The starting design was a 68-residue minibinder with two helices, modelled against an Actinomycetes protein containing an SbtR-like transcriptional regulator C-terminal domain.

Target sequence: MAPSPCFATREALVDALAVWVTQRFAAAVEAAHPDTAPPLVALYQTTANVLGVKVGWGFAMSQATSADPEVARVHGEVRDTCERLFRRARDAGVLRADVDIAWTRRVYYALIHEAAQNRDEKDADALATLVVDTLLRGAGTPHPDRL

Starting binder sequence: SEEEEKKLKELVKEIVRDIVEREVEEVLEESGGPDEEDEKKIARIYKKLKDIYKDFLDAAREIMAAAQ

Modelled complex:
């Protein structure tokens, strides 16, 4: 095979783009001060900031299981930051005491995925409200009776 | 160089096309075939193409510059 004229391989460029895109989402998360802001405020602001990154969520998520060490590292940092925020939210009573943090983050990611597909039609703040309200209603106190 | 820039643009276009095609494929797999709702979702995916391309090309230029 002839060597790549500009880059070692297409895979290497894809991996580098995956890092770059995921770092944009990491920056959006960090701008919401997820370790220090009041947990409910941080949840809404993180979500609005992430949805404000107009492109790349689907691509970033498609690379979440990449074997590339740097892609894995940046995804891990975003995942860990989100889970710390959810633990703070649970400790503060924003989430139920019995929620599973990893499950809650996976559901949150799925809600963001759906919201990102509709980003062009609705503004980021409106979608963030929908995502967080949907998440919090699913993590609410169980009803004592079902009818 | 102009040749290197042209090749970089072509590579980025190919990567973006593959990303978009994968997203469209996911929509079609969920529905079992395109209907009017799927067509609208697919159209929105393609509408983002120019923005994705520009952002990825800018990122690729930065990556290539750092590799020098």
């Amino acid at each position: 095979m002839a060597p790549s004229p500009c880059f070692a391989t297409r895979e290497a460029l894809v991996d580098a783009l995956a890092v770059w895109v995921t770092q944009r989402f990491a920056a959006a998360v960090e701008a919401a001060h997820p370790d220090t802001a009041p947990p409910l405020v941080a949840l809404y602001q993180t979500t609005a900031n992430v949805l404000g990154v107009k492109v790349g969520w689907g691509f970033a998520m498609s690379q979440a299981t990449s074997a590339d060490p740097e892609v894995a590292r940046v995804h891990g940092e975003v995942r860990d930051t989100c889970e710390r925020l959810f633990r703070r939210a649970r400790d503060a009573g924003v989430l139920r005491a019995d929620v599973d943090i990893a499950w809650t983050r996976r559901v949150y990611y799925a809600l963001i995925h759906e919201a990102a597909q509709n980003r062009d039609e609705k503004d980021a703040d409106a979608l963030a409200t929908l995502v967080v309200d949907t998440l919090l209603r699913g993590a609410g106190t169980p009803h004592p009776d079902r009818l | 160089s102009e040749e290197e820039e042209k090749k970089l643009k072509e590579l980025v276009k190919e990567i973006v096309r593959d990303i978009v095609e994968r997203e469209v494929e996911e929509v079609l797999e969920e529905s079992g075939g395109p209907d009017e709702e799927d067509e609208k979702k697919i159209a929105r995916i393609y509408k983002k193409l120019k923005d994705i391309y520009k952002d990825f090309l800018d990122a690729a230029r930065e990556i290539m510059a750092a590799a020098q």

On binder helix 1, Glu14 and Asp18 formed salt bridges with target Arg10, while Leu11, Ile15 and Ile19 covered a largely hydrophobic surface including target Leu13, Leu17 and Phe59. Helix 2 set Phe56, Ala59 and Ile63 against target Leu17, Trp20 and Ala16, and paired Arg44 with target Glu121.

All structures and effects were computed, not measured, with each effect taken from a comparison of predicted interface scores. Each round changed the parent sequence, meaning the best binder up to that point. Residues are the binder's unless marked as the target's.

## Round 1: Glu14Leu

Glu14Leu, in helix 1, was predicted to destabilize the complex greatly. Glu14 had formed a salt bridge with target Arg10, and the variant could not be placed reliably. Leucine cannot pair with arginine's positive charge, which probably explains the loss.

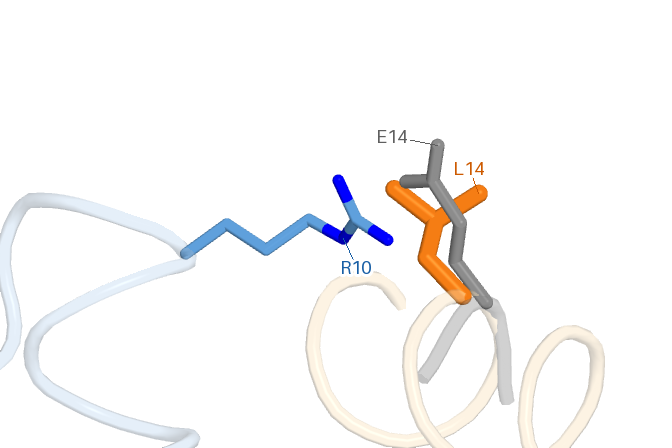
Glu14Leu beside target Arg10, with the old side chain gray, the new one orange and target residues blue. Only one of the repeated predictions is pictured each time, with dashes for its possible hydrogen bonds; a bond that most other predictions lack is treated as absent in the text.

## Round 2: Asp18Ala, Ala59Val, Glu62Arg

Asp18Ala, Ala59Val and Glu62Arg together were inferior by the score, and left the binder's position uncertain. Asp18 had paired with target Arg10, while in helix 2 Ala59 had rested on target Trp20 and Glu62 had grazed it. Lost charge pairing or crowding at the tryptophan could each have contributed.

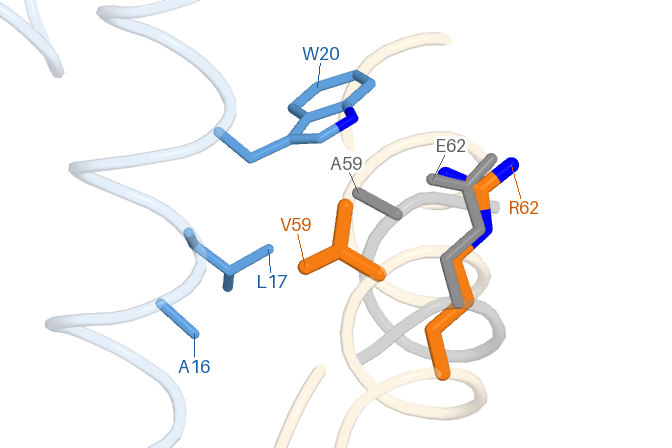
Ala59Val and Glu62Arg near target Ala16, Leu17 and Trp20.

## Round 3: Lys7Ala, Glu14Tyr, Phe56Tyr

For Lys7Ala, Glu14Tyr and Phe56Tyr, the predicted effect was negative. Lys7 had touched target Pro5, and Phe56 had lain against target Leu17, Val21 and Phe59. No dependable arrangement emerged. Removing Glu14's salt bridge again was a plausible cause, though this round did not isolate it.

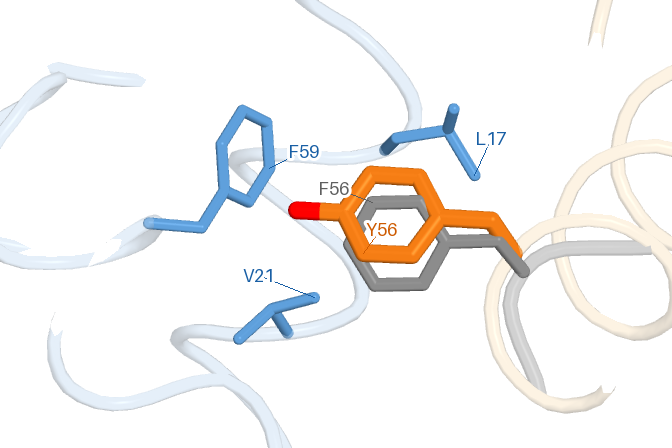
Phe56Tyr laid onto the parent's pose, with target Leu17, Val21 and Phe59.

## Round 4: Ile52Val

Ile52Val, in helix 2, left the score essentially unchanged. The shorter side chain lost its contact with target Val55, but Phe56 picked that residue up, perhaps compensating. The parent sequence was kept.

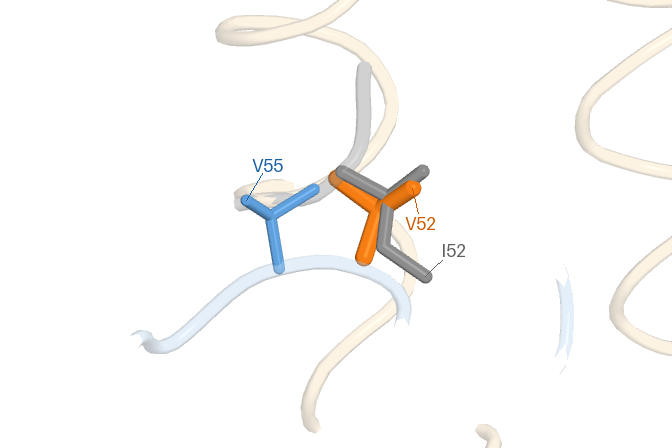
Ile52Val beside target Val55.

## Round 5: Glu14Tyr

Glu14Tyr alone was far inferior by the score. As with leucine, the model found no reliable placement. That both an aliphatic and an aromatic replacement fared badly suggested that the acid facing target Arg10 mattered.

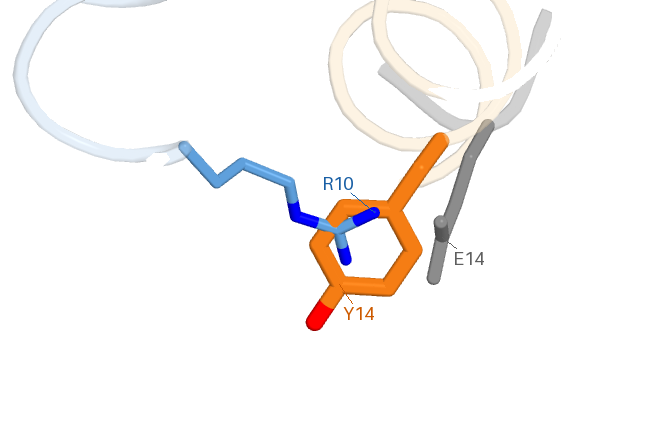
Glu14Tyr laid onto the parent's pose, with target Arg10.

## Round 6: Leu11Tyr, Glu36Pro, Phe56Tyr

Leu11Tyr, Glu36Pro and Phe56Tyr were predicted to stabilize the complex, and all were carried forward. Tyr11 kept leucine's contacts with target Arg10 and Leu13 and also reached target Thr9. Tyr56 stayed against target Leu17 and Phe59 but exchanged target Val21 for Trp20. Position 36 remained off the interface, and Lys48 came near the like-charged target Arg119. The tyrosines may have covered the surface better, but their shares could not be separated.

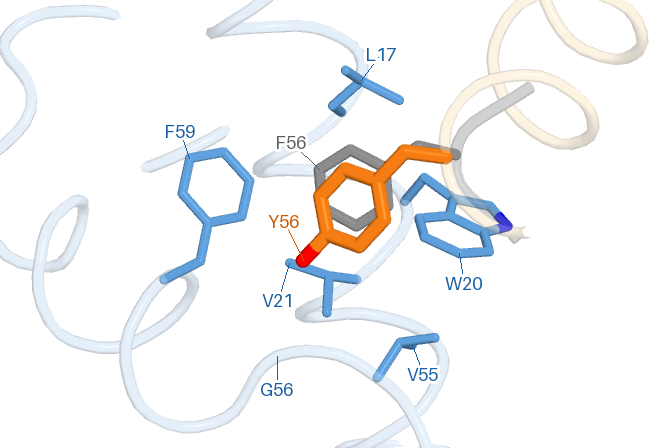
Phe56Tyr among target Leu17, Trp20, Val21, Val55, Gly56 and Phe59.

## Round 7: Glu4Arg, Arg22Tyr, Glu23Arg, Glu26His

Glu4Arg, Arg22Tyr, Glu23Arg and Glu26His, all in helix 1, had a positive predicted effect and entered the parent sequence. Arg4 kept the contact with target Cys6 and added a hydrogen bond to the backbone of target Ser4. Tyr22 extended from target Ser62 to Met61. Position 23, formerly just brushing target Gly58, formed a salt bridge with target Glu121, and His26 settled against target Gln117.

The binder also shifted, letting Tyr11 and Tyr56 hydrogen-bond to the backbone at target Ala8 and Phe59, respectively. The gain belonged to the set as a whole.

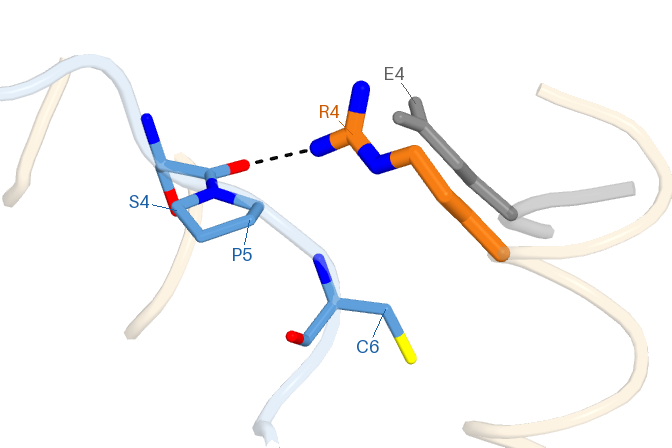
Glu4Arg with target Ser4, Pro5 and Cys6.

## Round 8: Glu29Arg

Glu29Arg was superior by the score and was retained. Neither side chain at this helix 1 position touched the target consistently. Elsewhere, Tyr11 regained target Leu13 and Ile15 regained target Arg10, while Arg4's hydrogen bond and Glu14's salt bridge dropped out. These mixed shifts did not explain the gain.

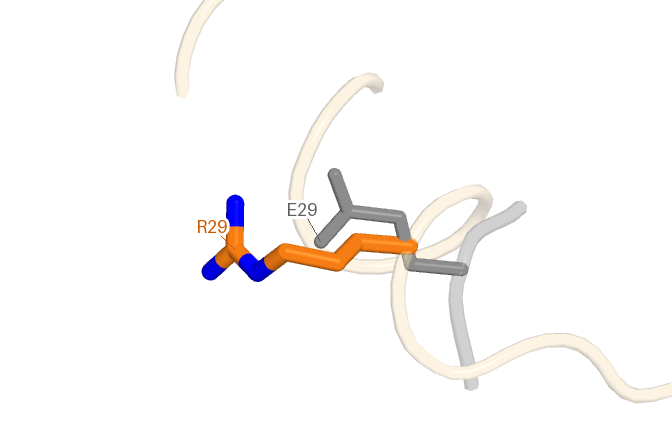
Glu29Arg, with no target residue close enough to draw.

## Round 9: Glu30Asp

The predicted effect of Glu30Asp was positive, and it joined the parent sequence. Glu30 had made no lasting contact, whereas Asp30 lay near target Glu114, a like charge that would ordinarily repel it. Tyr22 gained contact with target Gly58, so the benefit may have been indirect.

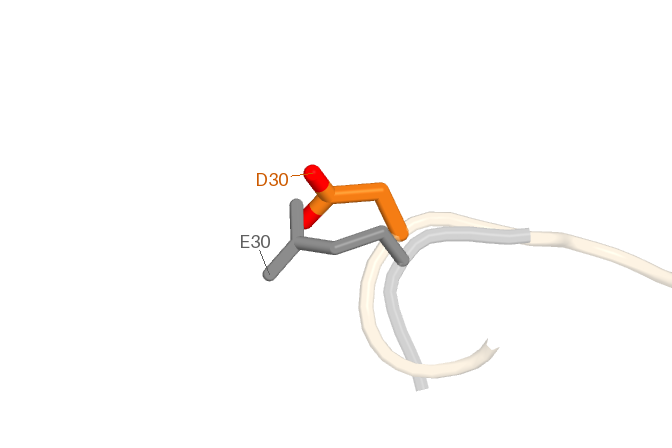
Glu30Asp, with no target residue within drawing range.

## Round 10: Tyr22Gln

Tyr22Gln was predicted to destabilize the complex severely. Tyr22 had spread across target Gly58, Phe59 and Ser62 and hydrogen-bonded to that glycine's backbone. With glutamine, the binder had no well-defined position. Glutamine can form hydrogen bonds, so the missing feature was probably the ring's broad face or reach.

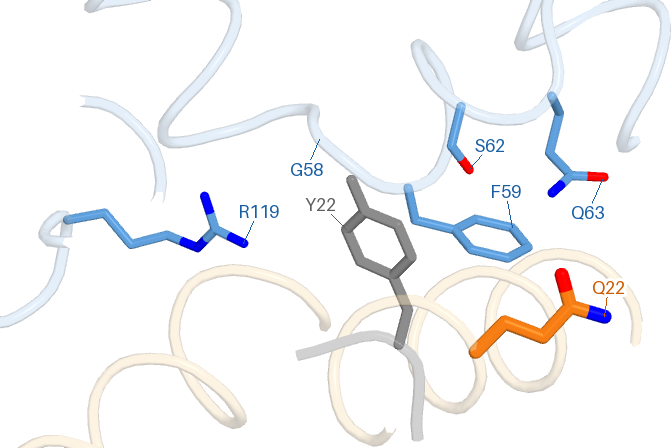
Tyr22Gln laid onto the parent's pose, with target Gly58, Phe59, Ser62, Gln63 and Arg119.

## Round 11: Arg44Ile, Tyr56Arg, Ala60Pro

Arg44Ile, Tyr56Arg and Ala60Pro, all in helix 2, were far inferior by the score and gave no trustworthy placement. Arg44 had only skimmed target Glu121, but Tyr56 had nestled among target Leu17, Trp57 and Ala60, bonding to that alanine's backbone. Binder Ala60 had touched target Leu13. A charge in this hydrophobic patch and a helix-disrupting proline were both plausible causes.

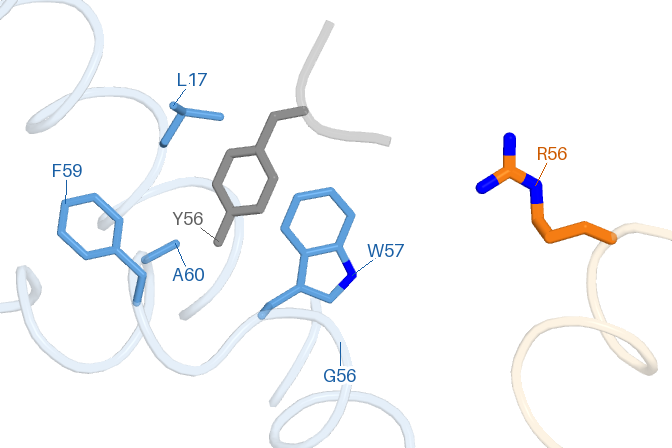
Tyr56Arg laid onto the parent's pose, with target Leu17, Gly56, Trp57, Phe59 and Ala60.

## Round 12: Glu14Asp, Tyr22Ile, Glu62Val

Glu14Asp, Tyr22Ile and Glu62Val had a strongly negative predicted effect, with the binder's location unresolved. Glu14, which was again paired with target Arg10, became shorter. Position 22 lost the ring that had covered target Gly58 and Phe59, and valine could not reproduce Glu62's hydrogen bond to target Trp20. Any of these might have mattered.

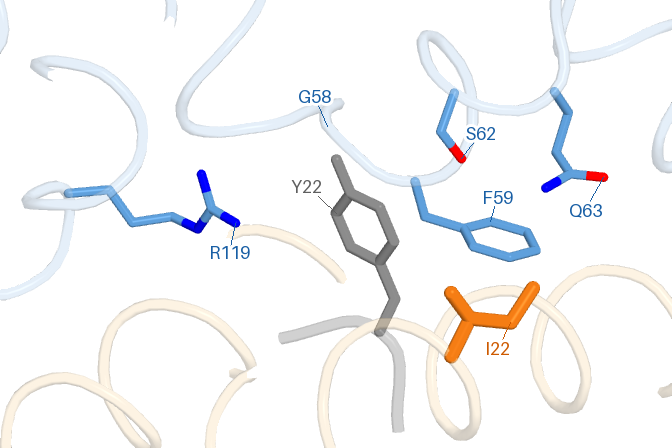
Tyr22Ile laid onto the parent's pose, with target Gly58, Phe59, Ser62, Gln63 and Arg119.

## Round 13: Leu8Phe

By the score, Leu8Phe was greatly inferior. Both side chains met target Phe7, but farther along helix 1, Asp18 and Tyr22 lost target Phe59, and Tyr22 also lost target Gly58. Although Tyr56 gained target Phe59, the bulkier ring may have levered helix 1 out of place.

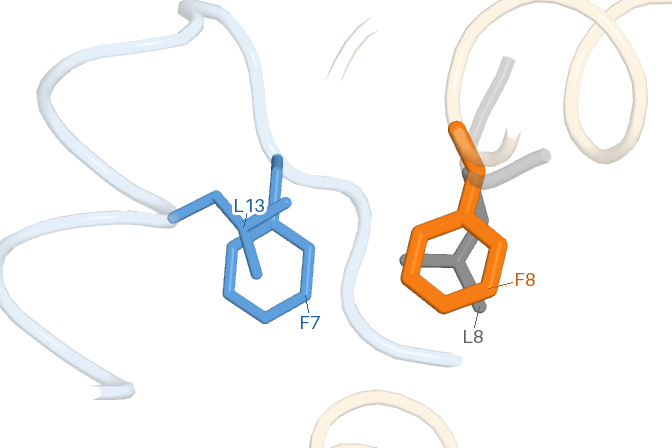
Leu8Phe with target Phe7 and Leu13.

## Round 14: Arg4Ala, Glu39Arg

Arg4Ala with Glu39Arg was predicted to destabilize the complex markedly. Arg4 had leaned on target Ser4, whereas alanine touched target Cys6. Position 39, in helix 2, stayed clear of the target. Helix 2 gained contacts around target Lys54 and Val55, but Tyr11 lost target Leu13, and Ile15 and Asp18 lost target Phe59. A loosened helix 1 was one possible explanation.

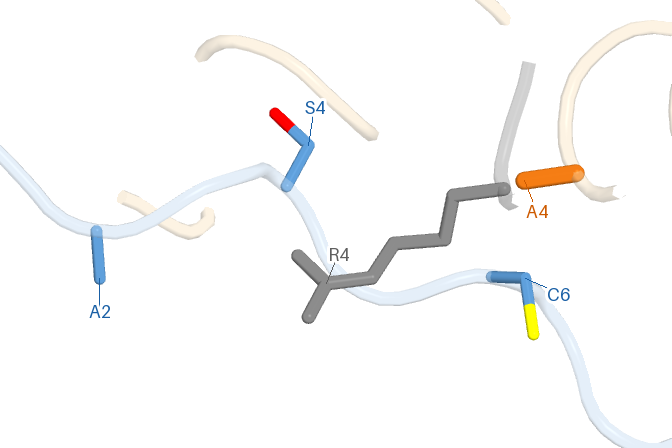
Arg4Ala with target Ala2, Ser4 and Cys6.

## Round 15: Lys48Arg

Lys48Arg had a neutral predicted effect and was not adopted. Both residues formed a salt bridge from helix 2 to target Asp120, although only lysine also nestled against it. Either positive side chain appeared to serve.

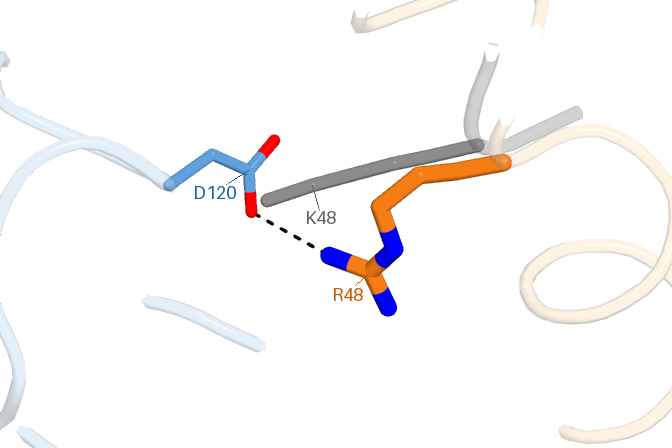
Lys48Arg beside target Asp120.

## Round 16: Arg4Ser, Tyr11Gln

The pair Arg4Ser and Tyr11Gln was inferior by the score. Serine let go of target Ser4. Tyr11 had covered target Phe7, Thr9, Arg10 and Leu13 and bonded to the backbone of target Ala8, whereas glutamine reached only target Phe7, including its backbone. The reduced coverage apparently outweighed a new salt bridge between Asp30 and target Arg119.

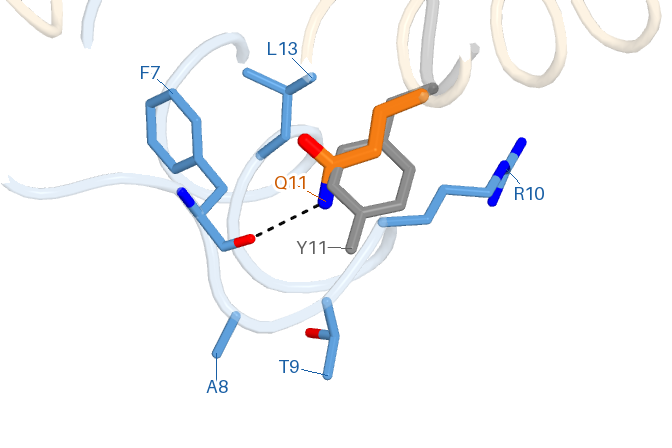
Tyr11Gln with target Phe7, Ala8, Thr9, Arg10 and Leu13.

## Round 17: Ile19Val, Ala67Met

Ile19Val and Ala67Met were predicted to stabilize the complex, and both were carried forward. Val19 kept isoleucine's contact with target Phe59. At the end of helix 2, Met67 reached target Phe7, which alanine had not. Ile15 also gained target Leu17, and Arg23 bonded to the backbone of target Gly56. Methionine's flexible, nonpolar chain suits an aromatic neighbor, though neither change was tested alone.

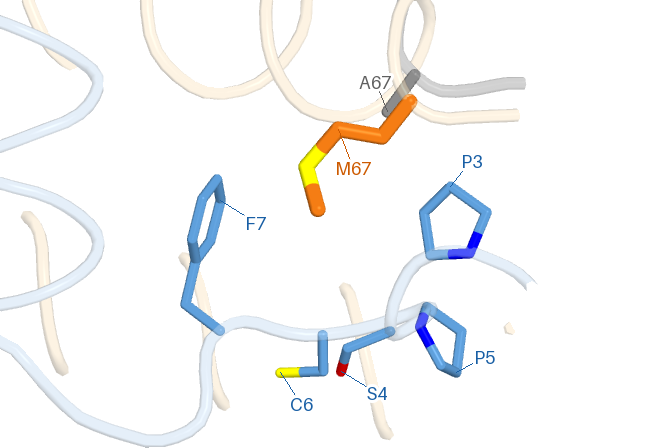
Ala67Met with target Pro3, Ser4, Pro5, Cys6 and Phe7.

## Round 18: Leu8Phe, Tyr22Arg, Asp30Asn, Lys41Met

For Leu8Phe, Tyr22Arg, Asp30Asn and Lys41Met, the predicted effect was negative. Phe8 still met target Phe7, but Arg22 retained only target Phe59 from tyrosine's contacts. In this parent sequence, Asp30 had formed a salt bridge with target Arg119 and Lys41 had bonded to its backbone. Their neutral replacements hardly reached it. These losses probably added up.

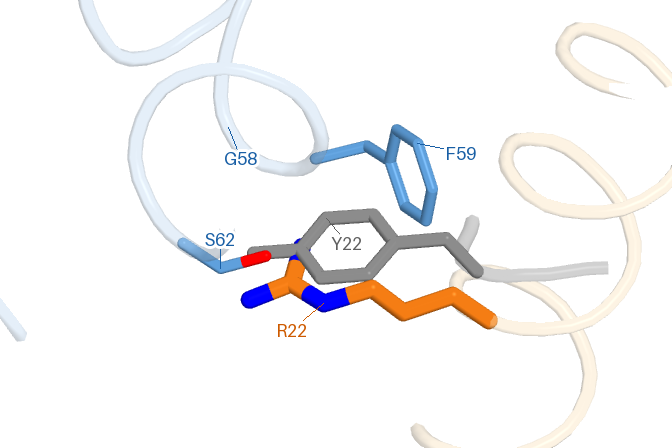
Tyr22Arg with target Gly58, Phe59 and Ser62.

## Round 19: Val19Tyr, Arg44Asn, Glu62Trp

Val19Tyr, Arg44Asn and Glu62Trp were far inferior by the score. Tyr19 still touched target Phe59, but Asn44 lost the salt bridge to target Glu121, and Trp62 met target Trp20 without glutamate's hydrogen bond. The binder shifted, with Ile15 leaving target Leu17. Added bulk and lost polar bonds may both have contributed.

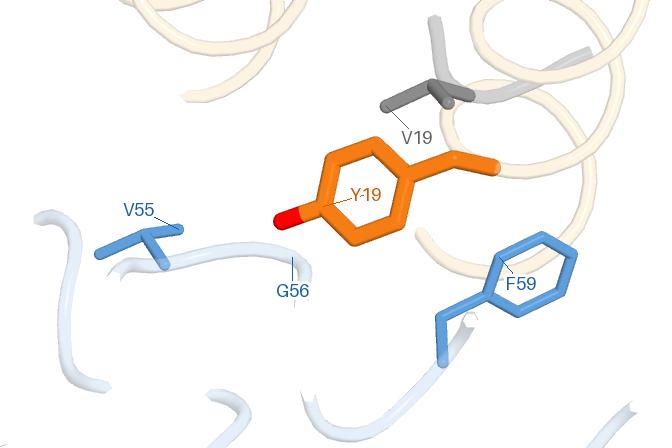
Val19Tyr with target Val55, Gly56 and Phe59.

## The resulting design

The best design came from round 17. It was far superior to the start by the score, and its interface was predicted with confidence. It carried Glu4Arg, Leu11Tyr, Ile19Val, Arg22Tyr, Glu23Arg, Glu26His, Glu29Arg, Glu30Asp, Glu36Pro, Phe56Tyr and Ala67Met.

Final binder sequence: SEEREKKLKEYVKEIVRDVVEYRVEHVLRDSGGPDPEDEKKIARIYKKLKDIYKDYLDAAREIMAAMQ

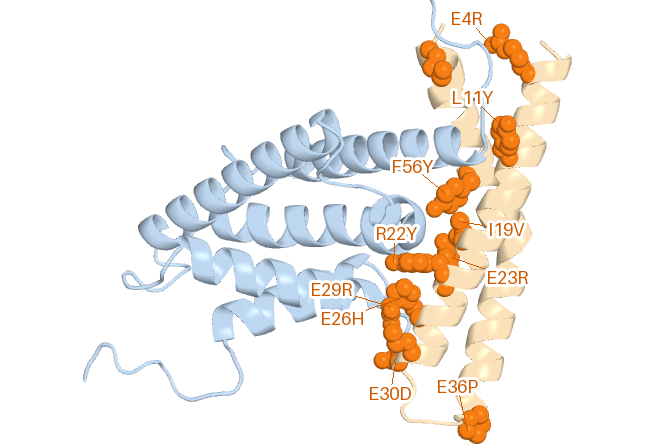
The final complex, with the target pale blue, the binder pale orange and side chains differing from the start as orange spheres.

## What the predictions favored

The predictions favored a hydrophobic center, with Ile15, Val19, Ala59, Ala60 and Ile63 covering target Leu13, Leu17, Trp20 and Phe59, and Leu8 and Met67 meeting target Phe7. Tyrosines at 11, 22 and 56 combined broad contact with hydrogen bonds to the target backbone, and of these only Tyr22 was supported by a single change.

Around that center, the favored design placed acids at 14 and 18 against target Arg10, Asp30 against target Arg119, Glu62 against target Trp20, and positive Arg44 against target Glu121. A long arginine at 4 reached the target's N-terminal loop. Apart from Glu14 and Asp30, these preferences rested on combined changes.

The clearest things to avoid were uncharged replacements for Glu14, loss of the ring at 22, and phenylalanine at 8. Less directly, the predictions disfavored a bulky ring at 19, arginine at 56 and proline at 60. They tolerated conservative swaps at 48 and 52.